How does an antibody grip a surface where oily side chains lie among charged ones? That was the problem posed by this site on RsfS, a ribosomal silencing factor from an Oscillospiraceae bacterium. Its helices and strands offered aromatic and aliphatic groups to cover, while the acidic and basic groups around them needed either water or a polar partner.

The target sequence was: MQTGAEERPEPLTGADPGTLANAIAHFLDGKKARDIRIINMKNKTDICDYMVLATGTSSTHVQTLGGEVEYQMSRRCVEPLHVEGRDNRNWLVLDYAHVLVHVFTKDTREFYNLEKLYAD

The starting antibody Fv was: VH: QVQLQQSGPRLVRPSQTLSLTCAISGDSITTPGATWSWIRQSPSRGLEWLGRTYYNKVWYNDYAVSVKSRITVNPDTSRNQFTLQLNSVTPEDTALYYCARAEGVGGDEAVYYFDYWGQGTLVTVSS VL: QSALTQPASVSGSPGQSITISCTGTSSDGRRYSSINWYQQHPDKAPKVLLYEVSKRPSGVSSRFSGSKSGNTASLTISGLQAEDQADYHCSSLHVFLRTVFGGGTKLTVL

Modelled complex:
């Protein structure tokens, strides 16, 4: 056991999707993501239970935000099932099963408008 | 009414570059919310989306993973057209090539499907 | 191989109802939503029949209907007519709205 080095956070294995979504939103906020939104999908589609949407101020910031989510979730023993867009600088998706995380640049978020696409 | 007219060579030798052009009438290649795609069809793989270009303050591209290392889709605003370039072709690239428009979700209607297609160009890759 | 699996062919007699399935695989771990269906007659480009599983664009007959259960979407054609003989393609919207197509189904009207 390391003395005074690091304290590992409590695992999120088995946490309900709402708890995961809120944790992810918190990590994004900690790295200054803009316009963070959590959308409850349970009664809209069967794609996931929650979407977490966030805007990065640049393509570099989008990737930094995605990396921070992966890092913080990994420390809590949760790995994504899939990550899309590591080479797409304007839109990154992290698939945490019942929670889908979307990080975009502002222009890309406005263009695709997932809130409208999956509304009703 | 939107119309997409394709042109380009129908025979390409292995290792060469396949190049096709799609001319747009009745719409602008910079129409907000629209995306402009290339899709091909072969007996062995069916329909296969290859990539797209679209304008949203700047130009964006998105390519299928299977061809990403070999594909380029270029807009030409002055001619209101877009092109496909597929490098280093092999006989497995023999297919019927289509260009298509999808009205994107950023427009007034939040829908996404290919509503207008070109007439198709059968490209054979053979020695 | 396509991530969406369709039967290679189906057949039916005039007046019958037929169903064409489109099943997503989970082998790549990706989620598939927003199933679209296209009809393609010989020597013609595909034409959209349904989008978002069950919605019909203007001008598409109500004989075409769609549903989805789990990873399987279904296109149902009721009151089968000779002109329905065509190839039918499902597609799904993947992340980044990249389209993936099924392998296609040839419908023969007997």
């Amino acid at each position: 056991m390391q003395t005074g080095a690091e304290e590992r956070p409590e695992p999120l294995t088995g946490a309900d999707p709402g708890t995961l979504a809120n944790a992810i939103a918190h990590f994004l906020d900690g790295k200054k993501a803009r316009d963070i939104r959590i959308i409850n999908m349970k009664n809209k589609t069967d794609i996931c239970d929650y979407m977490v949407l966030a805007t990065g101020t640049s393509s570099t910031h989008v990737q930094t935000l995605g990396g921070e989510v992966e890092y913080q979730m990994s420390r809590r023993c949760v790995e994504p099932l899939h990550v899309e867009g590591r080479d797409n600088r304007n839109w990154l998706v992290l698939d945490y099963a019942h929670v889908l995380v979307h990080v975009f640049t502002k222009d890309t978020r406005e263009f695709y408008n997932l809130e409208k696409l999956y509304a009703d | 009414q939107v119309q997409l007219q394709q042109s380009g060579p129908r025979l390409v030798r292995p290792s060469q570059t396949l190049s096709l052009t799609c001319a747009i009438s009745g719409d602008s290649i910079t129409t907000p919310g629209a995306t402009w795609s290339w899709i091909r069809q072969s007996p062995s793989r069916g329909l296969e989306w290859l990539g797209r270009t679209y304008y949203n303050k700047v130009w964006y591209n998105d390519y299928a993973v299977s061809v990403k290392s070999r594909i380029t889709v270029n807009p030409d605003t002055s001619r209101n057209q877009f092109t496909l370039q597929l490098n280093s072709v092999t006989p497995e690239d023999t297919a019927l090539y289509y260009c298509a428009r999808a009205e994107g979700v950023g427009g007034d209607e939040a829908v996404y499907y290919f509503d207008y297609w070109g007439q198709g160009t059968l490209v054979t890759v053979s020695s | 191989q396509s991530a969406l699996t369709q039967p290679a062919s189906v057949s039916g007699s005039p007046g019958q109802s037929i169903t064409i399935s489109c099943t997503g695989t989970s082998s790549d771990g990706r989620r598939y939503s927003s199933i679209n269906w296209y009809q393609q007659h010989p020597d013609k480009a595909p034409k959209v029949l349904l989008y978002e599983v069950s919605k019909r664009p203007s001008g598409v007959s109500s004989r075409f209907s769609g549903s989805k259960s789990g990873n399987t979407a279904s296109l149902t054609i009721s009151g089968l007519q000779a002109e329905d003989q065509a190839d039918y393609h499902c597609s799904s919207l993947h992340v980044f709205l990249r389209t993936v197509f099924g392998g296609g189904t040839k419908l023969t009207v007997l």

Every structure and binding effect I describe came from a prediction model, with nothing measured at the bench. HC and LC mark the antibody's heavy and light chains, each numbered sequentially, and residues without either label belong to the target.

At the start, CDR-H2 faced a target helix, where HC Tyr54 lay against Phe111 and Tyr112 and HC Lys57 paired with Asp107. CDR-H3 reached Lys116 and Leu117, while CDR-L3 met the strands. This design was the first running best, and each round was built on, and compared with, the running best of the moment.

Round one changed HC Tyr60 to Asn in CDR-H2 and LC Glu52 to Met in CDR-L2, and the pair was predicted to be tolerated, without a gain. The tyrosine had rested against Asn90, and the new amide hydrogen-bonded to it, perhaps a fair exchange. LC position 52 had no lasting contact either way, and LC Arg31 lost its bonds to the target backbone. The start stayed in place.

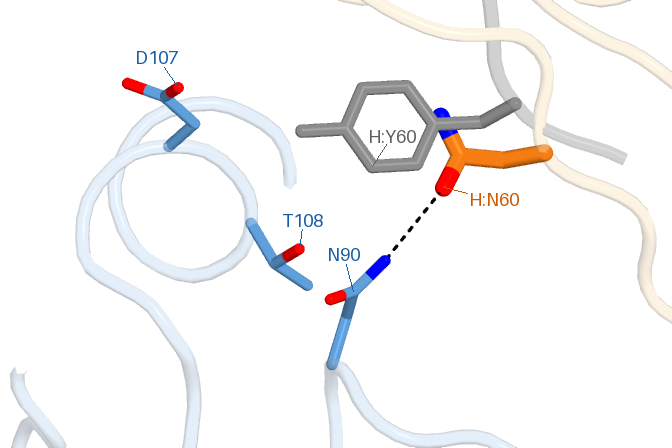
HC Tyr60 to Asn near target Asn90, with the old side chain gray, the new one orange and target residues blue. Here and below, any dashes link polar atoms that lie close in one sampled model; the text counts only contacts that most of the models share.

In round two, HC Tyr54 to Val came with LC Gly29 to Leu in CDR-L1, and the design ranked worse. Valine removed both the ring that met Phe111 and Tyr112 and the hydroxyl that bonded to Tyr112. Leucine added bulk where glycine had just grazed Asp95. The variant could not be placed reliably, so its new contacts were unknown.

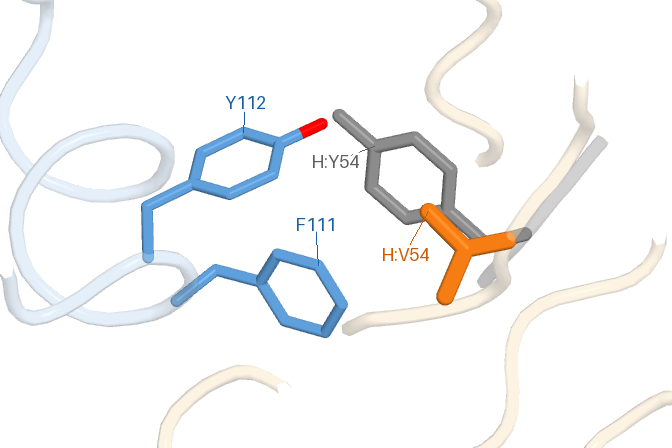
HC Tyr54 to Val, with target Phe111 and Tyr112.

Round three tried HC Tyr54 to Phe with HC Gly107 to Asp in CDR-H3. Predicted binding was weaker. Phenylalanine kept the ring but lacked the hydroxyl for Tyr112, and aspartate replaced a flexible glycine at the edge of Lys116. Either could have mattered, and no dependable structure emerged to separate them.

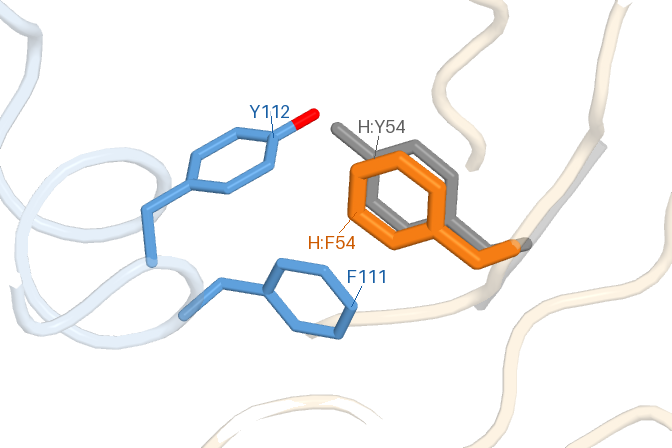
HC Tyr54 to Phe beside target Phe111 and Tyr112.

For round four, the edits were HC Asn56 to Phe in CDR-H2 and LC Ser54 to Asn in CDR-L2, and predicted affinity hardly moved. HC Asn56 had bonded to the backbone of Asp107 and touched Phe111. The ring gave up that bond and spread over Asp107, Glu110 and Phe111. HC Lys57 gained a salt bridge to Glu110, while HC Gly106 lost its backbone bond to Phe111, so gains and losses may have cancelled. The LC position made no steady contact, and neither edit was kept.

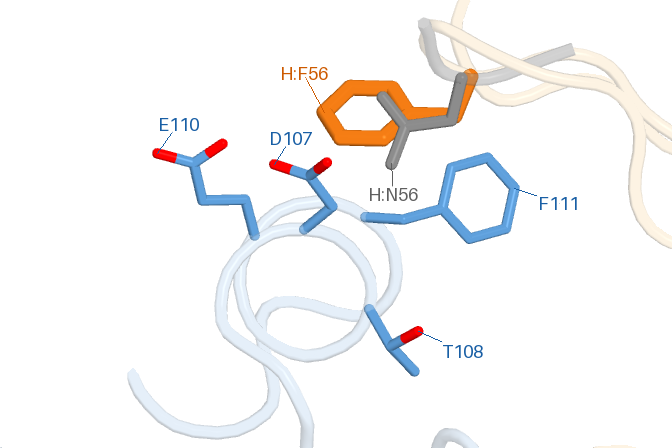
HC Asn56 to Phe, with target Asp107, Glu110 and Phe111.

Round five combined HC Tyr54 to Val with LC Glu52 to Met, and it ranked about level with the start, which was retained. Valine still reached Phe111, but the hydrogen bonds from HC Tyr54 and HC Arg52 to Tyr112 disappeared, and methionine found no partner. The contacts did not explain this tolerance. It did suggest that LC Gly29 to Leu had contributed to the loss in round two.

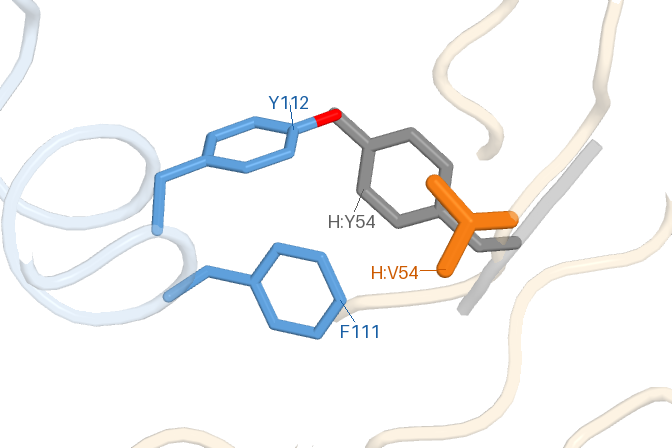
HC Tyr54 to Val next to target Phe111 and Tyr112.

Round six, HC Tyr60 to Phe with LC Asp28 to Glu in CDR-L1, was predicted to be damaging. One edit took the hydroxyl off the ring beside Asn90, and the other lengthened an acid that had only brushed His82. The resulting complex was too uncertain to interpret.

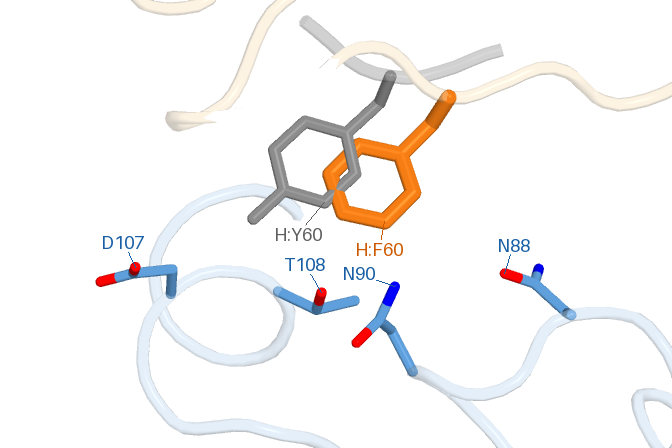
HC Tyr60 to Phe, with target Asn88, Asn90, Asp107 and Thr108.

With HC Arg52 to Gly in CDR-H2 and LC Phe96 to Ile in CDR-L3, predicted affinity decreased in round seven. The arginine had hydrogen-bonded to Tyr112, and the phenylalanine had covered Glu84 and Val93. No trustworthy arrangement was found for the variant, but it plausibly lost support on helix and strands at once.

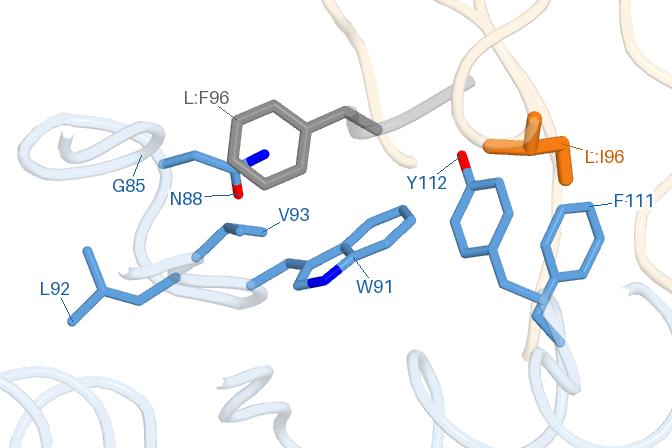
LC Phe96 to Ile, laid onto the earlier design's pose, near target Trp91, Val93 and Tyr112.

Round eight paired HC Tyr60 to Phe with LC Gly29 to Asp, and it ranked worse. The glycine had sat close to Asp95, so a new acid there might have been repelled. But the ring beside Asn90 had also lost its hydroxyl, and with the binding geometry unresolved, I could blame neither edit alone.

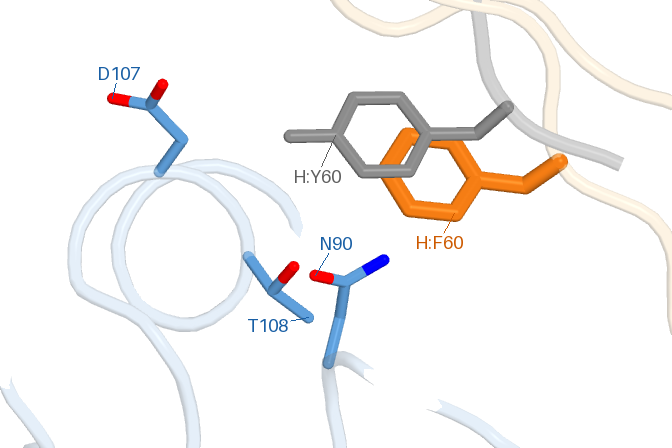
HC Tyr60 to Phe near target Asn90, Asp107 and Thr108.

Round nine changed neighbors in CDR-H3, HC Asp108 to Thr and HC Glu109 to Pro. Predicted binding was far stronger. The aspartate had scarcely reached Lys116, and the glutamate had held nothing steadily. Now threonine bonded to the backbone of Tyr112 and leaned on Leu117, while proline lay against Phe111 and Tyr112.

The antibody also shifted, bringing HC Ala110 onto Tyr112 and LC Phe96 onto Ile47, while giving up some contacts, including the backbone bond from HC Gly106 to Phe111. My reading was that this hydrophobic patch suited compact, neutral residues better than acids, which are costly to strip of water. Proline may also have stiffened the loop. Both edits entered the running best.

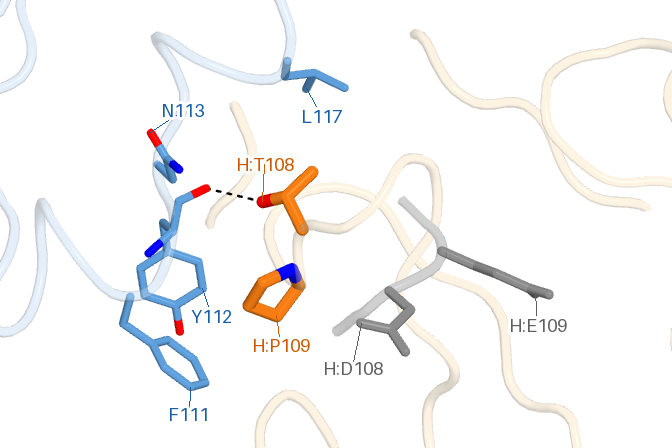
HC Asp108 to Thr and HC Glu109 to Pro, with the old binder laid onto the new pose, by target Phe111, Tyr112 and Leu117.

In round ten, HC Pro109 to Val and LC Leu97 to Trp in CDR-L3 were together predicted to be damaging. Valine still met Phe111 and Tyr112, but HC Ala110 came off Tyr112, possibly because the loop had lost proline's constraint. Tryptophan kept the leucine's contacts with Glu84 and Trp91 yet, for all its size, missed Val93.

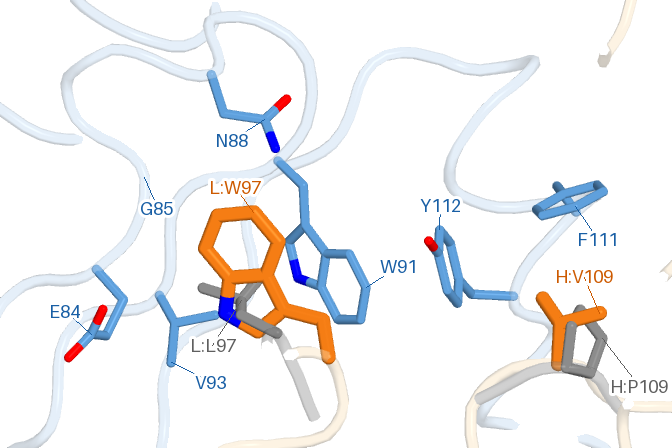
LC Leu97 to Trp and HC Pro109 to Val, with target Glu84, Trp91, Val93, Phe111 and Tyr112.

Round eleven made LC Val95 to Leu and LC Leu97 to Thr, both in CDR-L3, and predicted affinity increased. Valine had touched Val93 and Leu100, and the longer leucine extended that coverage to Glu84 and Asp95. Threonine kept only Trp91, letting go of Glu84 and Val93. Moving bulk along the loop may have fitted the strands more closely, and the pair was carried forward.

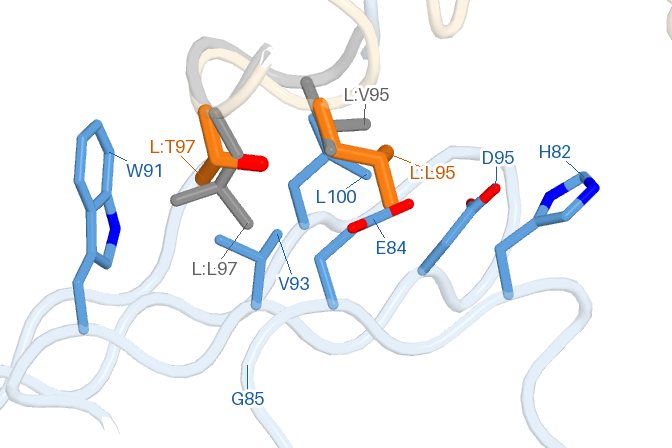
LC Val95 to Leu and LC Leu97 to Thr, with target Glu84, Trp91, Val93, Asp95 and Leu100.

Round twelve brought HC Tyr60 to Leu and, in CDR-L1, LC Ser33 to Thr. It ranked worse. Leucine hardly reached Asn90, where the tyrosine had rested. Threonine made fuller contact with Ile47 than serine had, and LC Arg31 regained a bond to the backbone of Ala97, so the missing ring seemed the likelier cause.

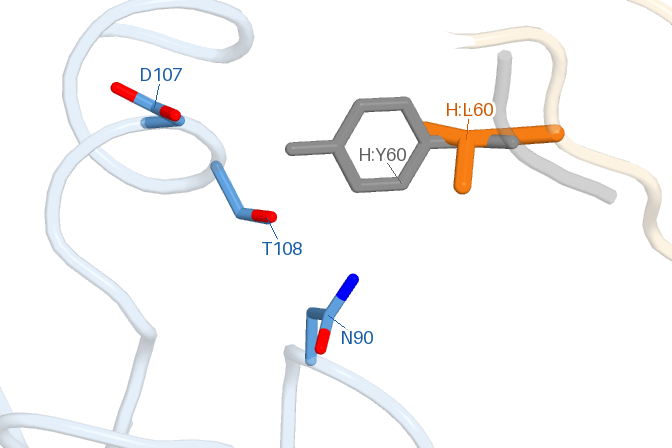
HC Tyr60 to Leu beside target Asn90, Asp107 and Thr108.

Round thirteen, HC Val58 to Glu in CDR-H2 with HC Thr108 to Ser, was predicted to be advantageous. The valine had lacked a steady partner, whereas glutamate formed a salt bridge with Arg89 in a target loop. The backbone of HC Trp59 also bonded to Arg89, and HC Tyr54 to Asn90. Serine preserved the threonine's contacts with Tyr112 and Leu117. The new polar network was a plausible explanation, although the edits were not tested separately. Both joined the running best.

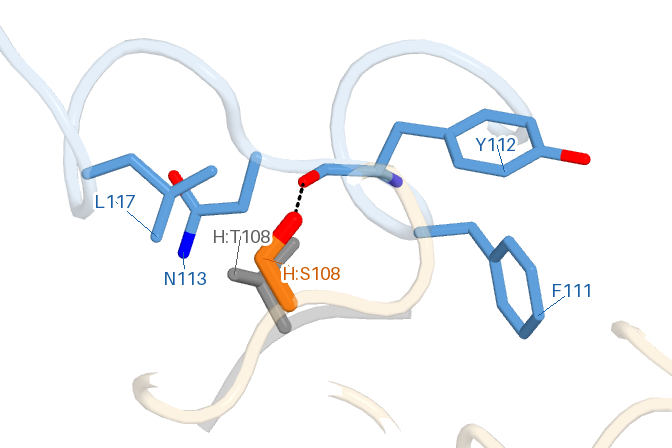
HC Thr108 to Ser, with target Phe111, Tyr112, Asn113 and Leu117.

In round fourteen, HC Asn56 to Phe and HC Val111 to Leu in CDR-H3 left predicted binding about unchanged. Phenylalanine again traded a hydrogen bond for broader contact along the helix, and leucine met Leu117 as valine had. HC Lys57 gained Glu110, but HC Tyr54 lost its bond to Asn90 and HC Glu58 came near the like charge of Asp107. These effects apparently balanced, and the running best stood.

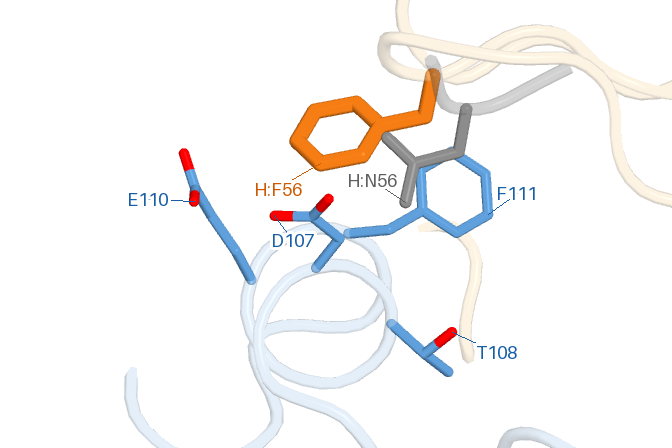
HC Asn56 to Phe alongside target Asp107, Glu110 and Phe111.

Round fifteen introduced HC Tyr60 to Ile and HC Gly106 to Met in CDR-H3, and predicted affinity decreased sharply. By now the tyrosine lay against both Arg89 and Asn90, whereas isoleucine only skimmed Asn90. The links from HC Glu58 and HC Trp59 to Arg89 vanished, as did that from HC Tyr54 to Asn90. HC Glu58 bonded to Asn90 instead, and methionine covered Lys116 and Leu117 where glycine had made little contact, but evidently neither compensated.

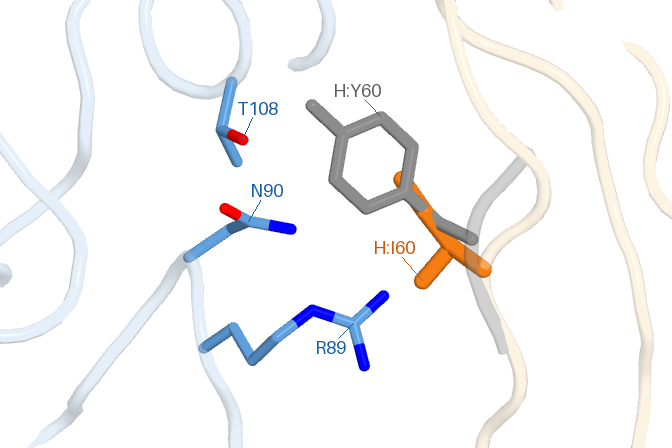
HC Tyr60 to Ile, with target Arg89, Asn90 and Thr108.

Round sixteen joined HC Asn56 to Phe with HC Tyr60 to Ser, and it ranked far worse. Phenylalanine made its familiar helix contacts, but serine fell almost out of reach of Asn90, and the same polar network came apart. Since HC Asn56 to Phe had been tolerated in other pairings, suspicion fell on the serine. The tyrosine may have held Arg89 and Asn90 in position for their other partners.

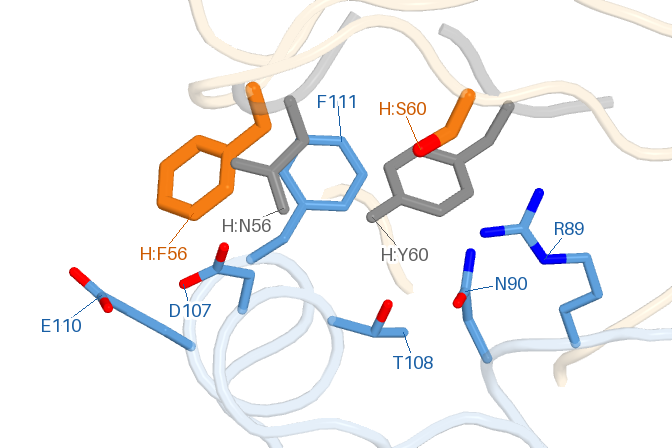
HC Asn56 to Phe and HC Tyr60 to Ser, with target Arg89, Asn90, Asp107, Glu110 and Phe111.

In round seventeen, the edits were HC Gly106 to Pro and HC Ser108 to Thr, and predicted binding was weaker. Proline lost the glycine's faint contact with Lys116, while threonine met Tyr112 and Leu117 just as serine had. The contacts explained little here. Proline may have strained the loop, or serine may simply have fitted better.

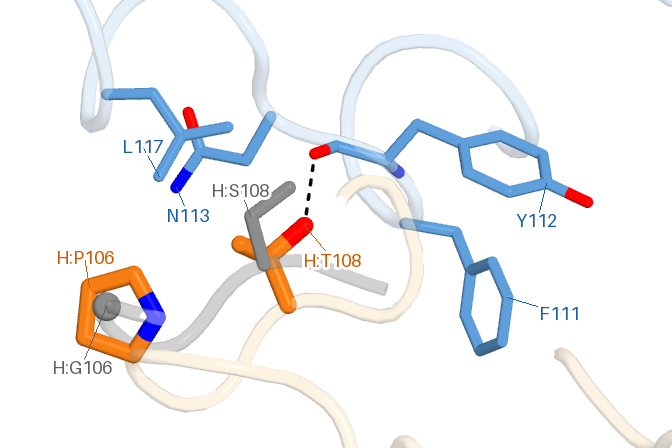
HC Ser108 to Thr and HC Gly106 to Pro, near target Phe111, Tyr112 and Leu117.

The best design overall was therefore that of round thirteen, which ranked far better than the start. It carried HC Val58 to Glu, HC Asp108 to Ser, HC Glu109 to Pro, LC Val95 to Leu and LC Leu97 to Thr.

Its sequence was: VH: QVQLQQSGPRLVRPSQTLSLTCAISGDSITTPGATWSWIRQSPSRGLEWLGRTYYNKEWYNDYAVSVKSRITVNPDTSRNQFTLQLNSVTPEDTALYYCARAEGVGGSPAVYYFDYWGQGTLVTVSS VL: QSALTQPASVSGSPGQSITISCTGTSSDGRRYSSINWYQQHPDKAPKVLLYEVSKRPSGVSSRFSGSKSGNTASLTISGLQAEDQADYHCSSLHLFTRTVFGGGTKLTVL

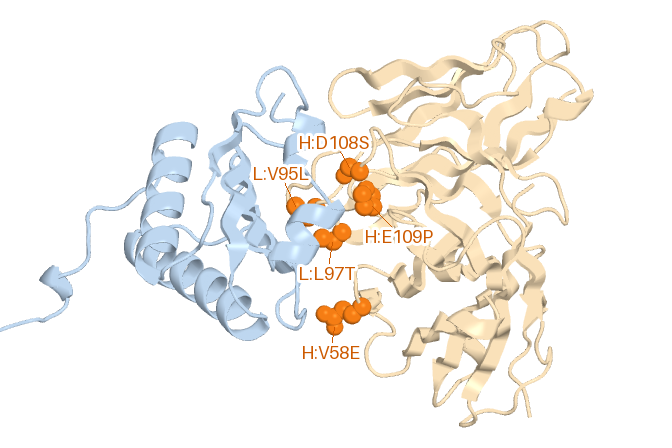
The whole final complex, with the target pale blue, the binder pale orange and side chains that differ from the start as orange spheres.

So what did this target want? Against Phe111, Tyr112 and Leu117, the predictions favored compact, neutral CDR-H3 residues: a small hydrogen-bonding one at HC 108 and proline at HC 109. At Arg89 and Asn90, they favored an acid at HC 58 with tyrosine at HC 60, while HC Arg52, HC Tyr54 and HC Lys57 held the nearby helix. On the strands, they favored leucine at LC 95 with the smaller threonine at LC 97, flanking LC Phe96, whose ring sat among Ile47, Met51, Trp91, His102 and Tyr118.

The predictions argued against a pair of acids at HC 108 and 109, and against replacing HC Tyr60, where only asparagine was tolerated, and that before the Arg89 network had formed. More tentatively, because the edits came in pairs, they favored leaving the glycines at LC 29, HC 106 and HC 107 alone. Extra bulk at HC 56 or HC 111 brought no predicted gain, so a larger side chain was not enough by itself.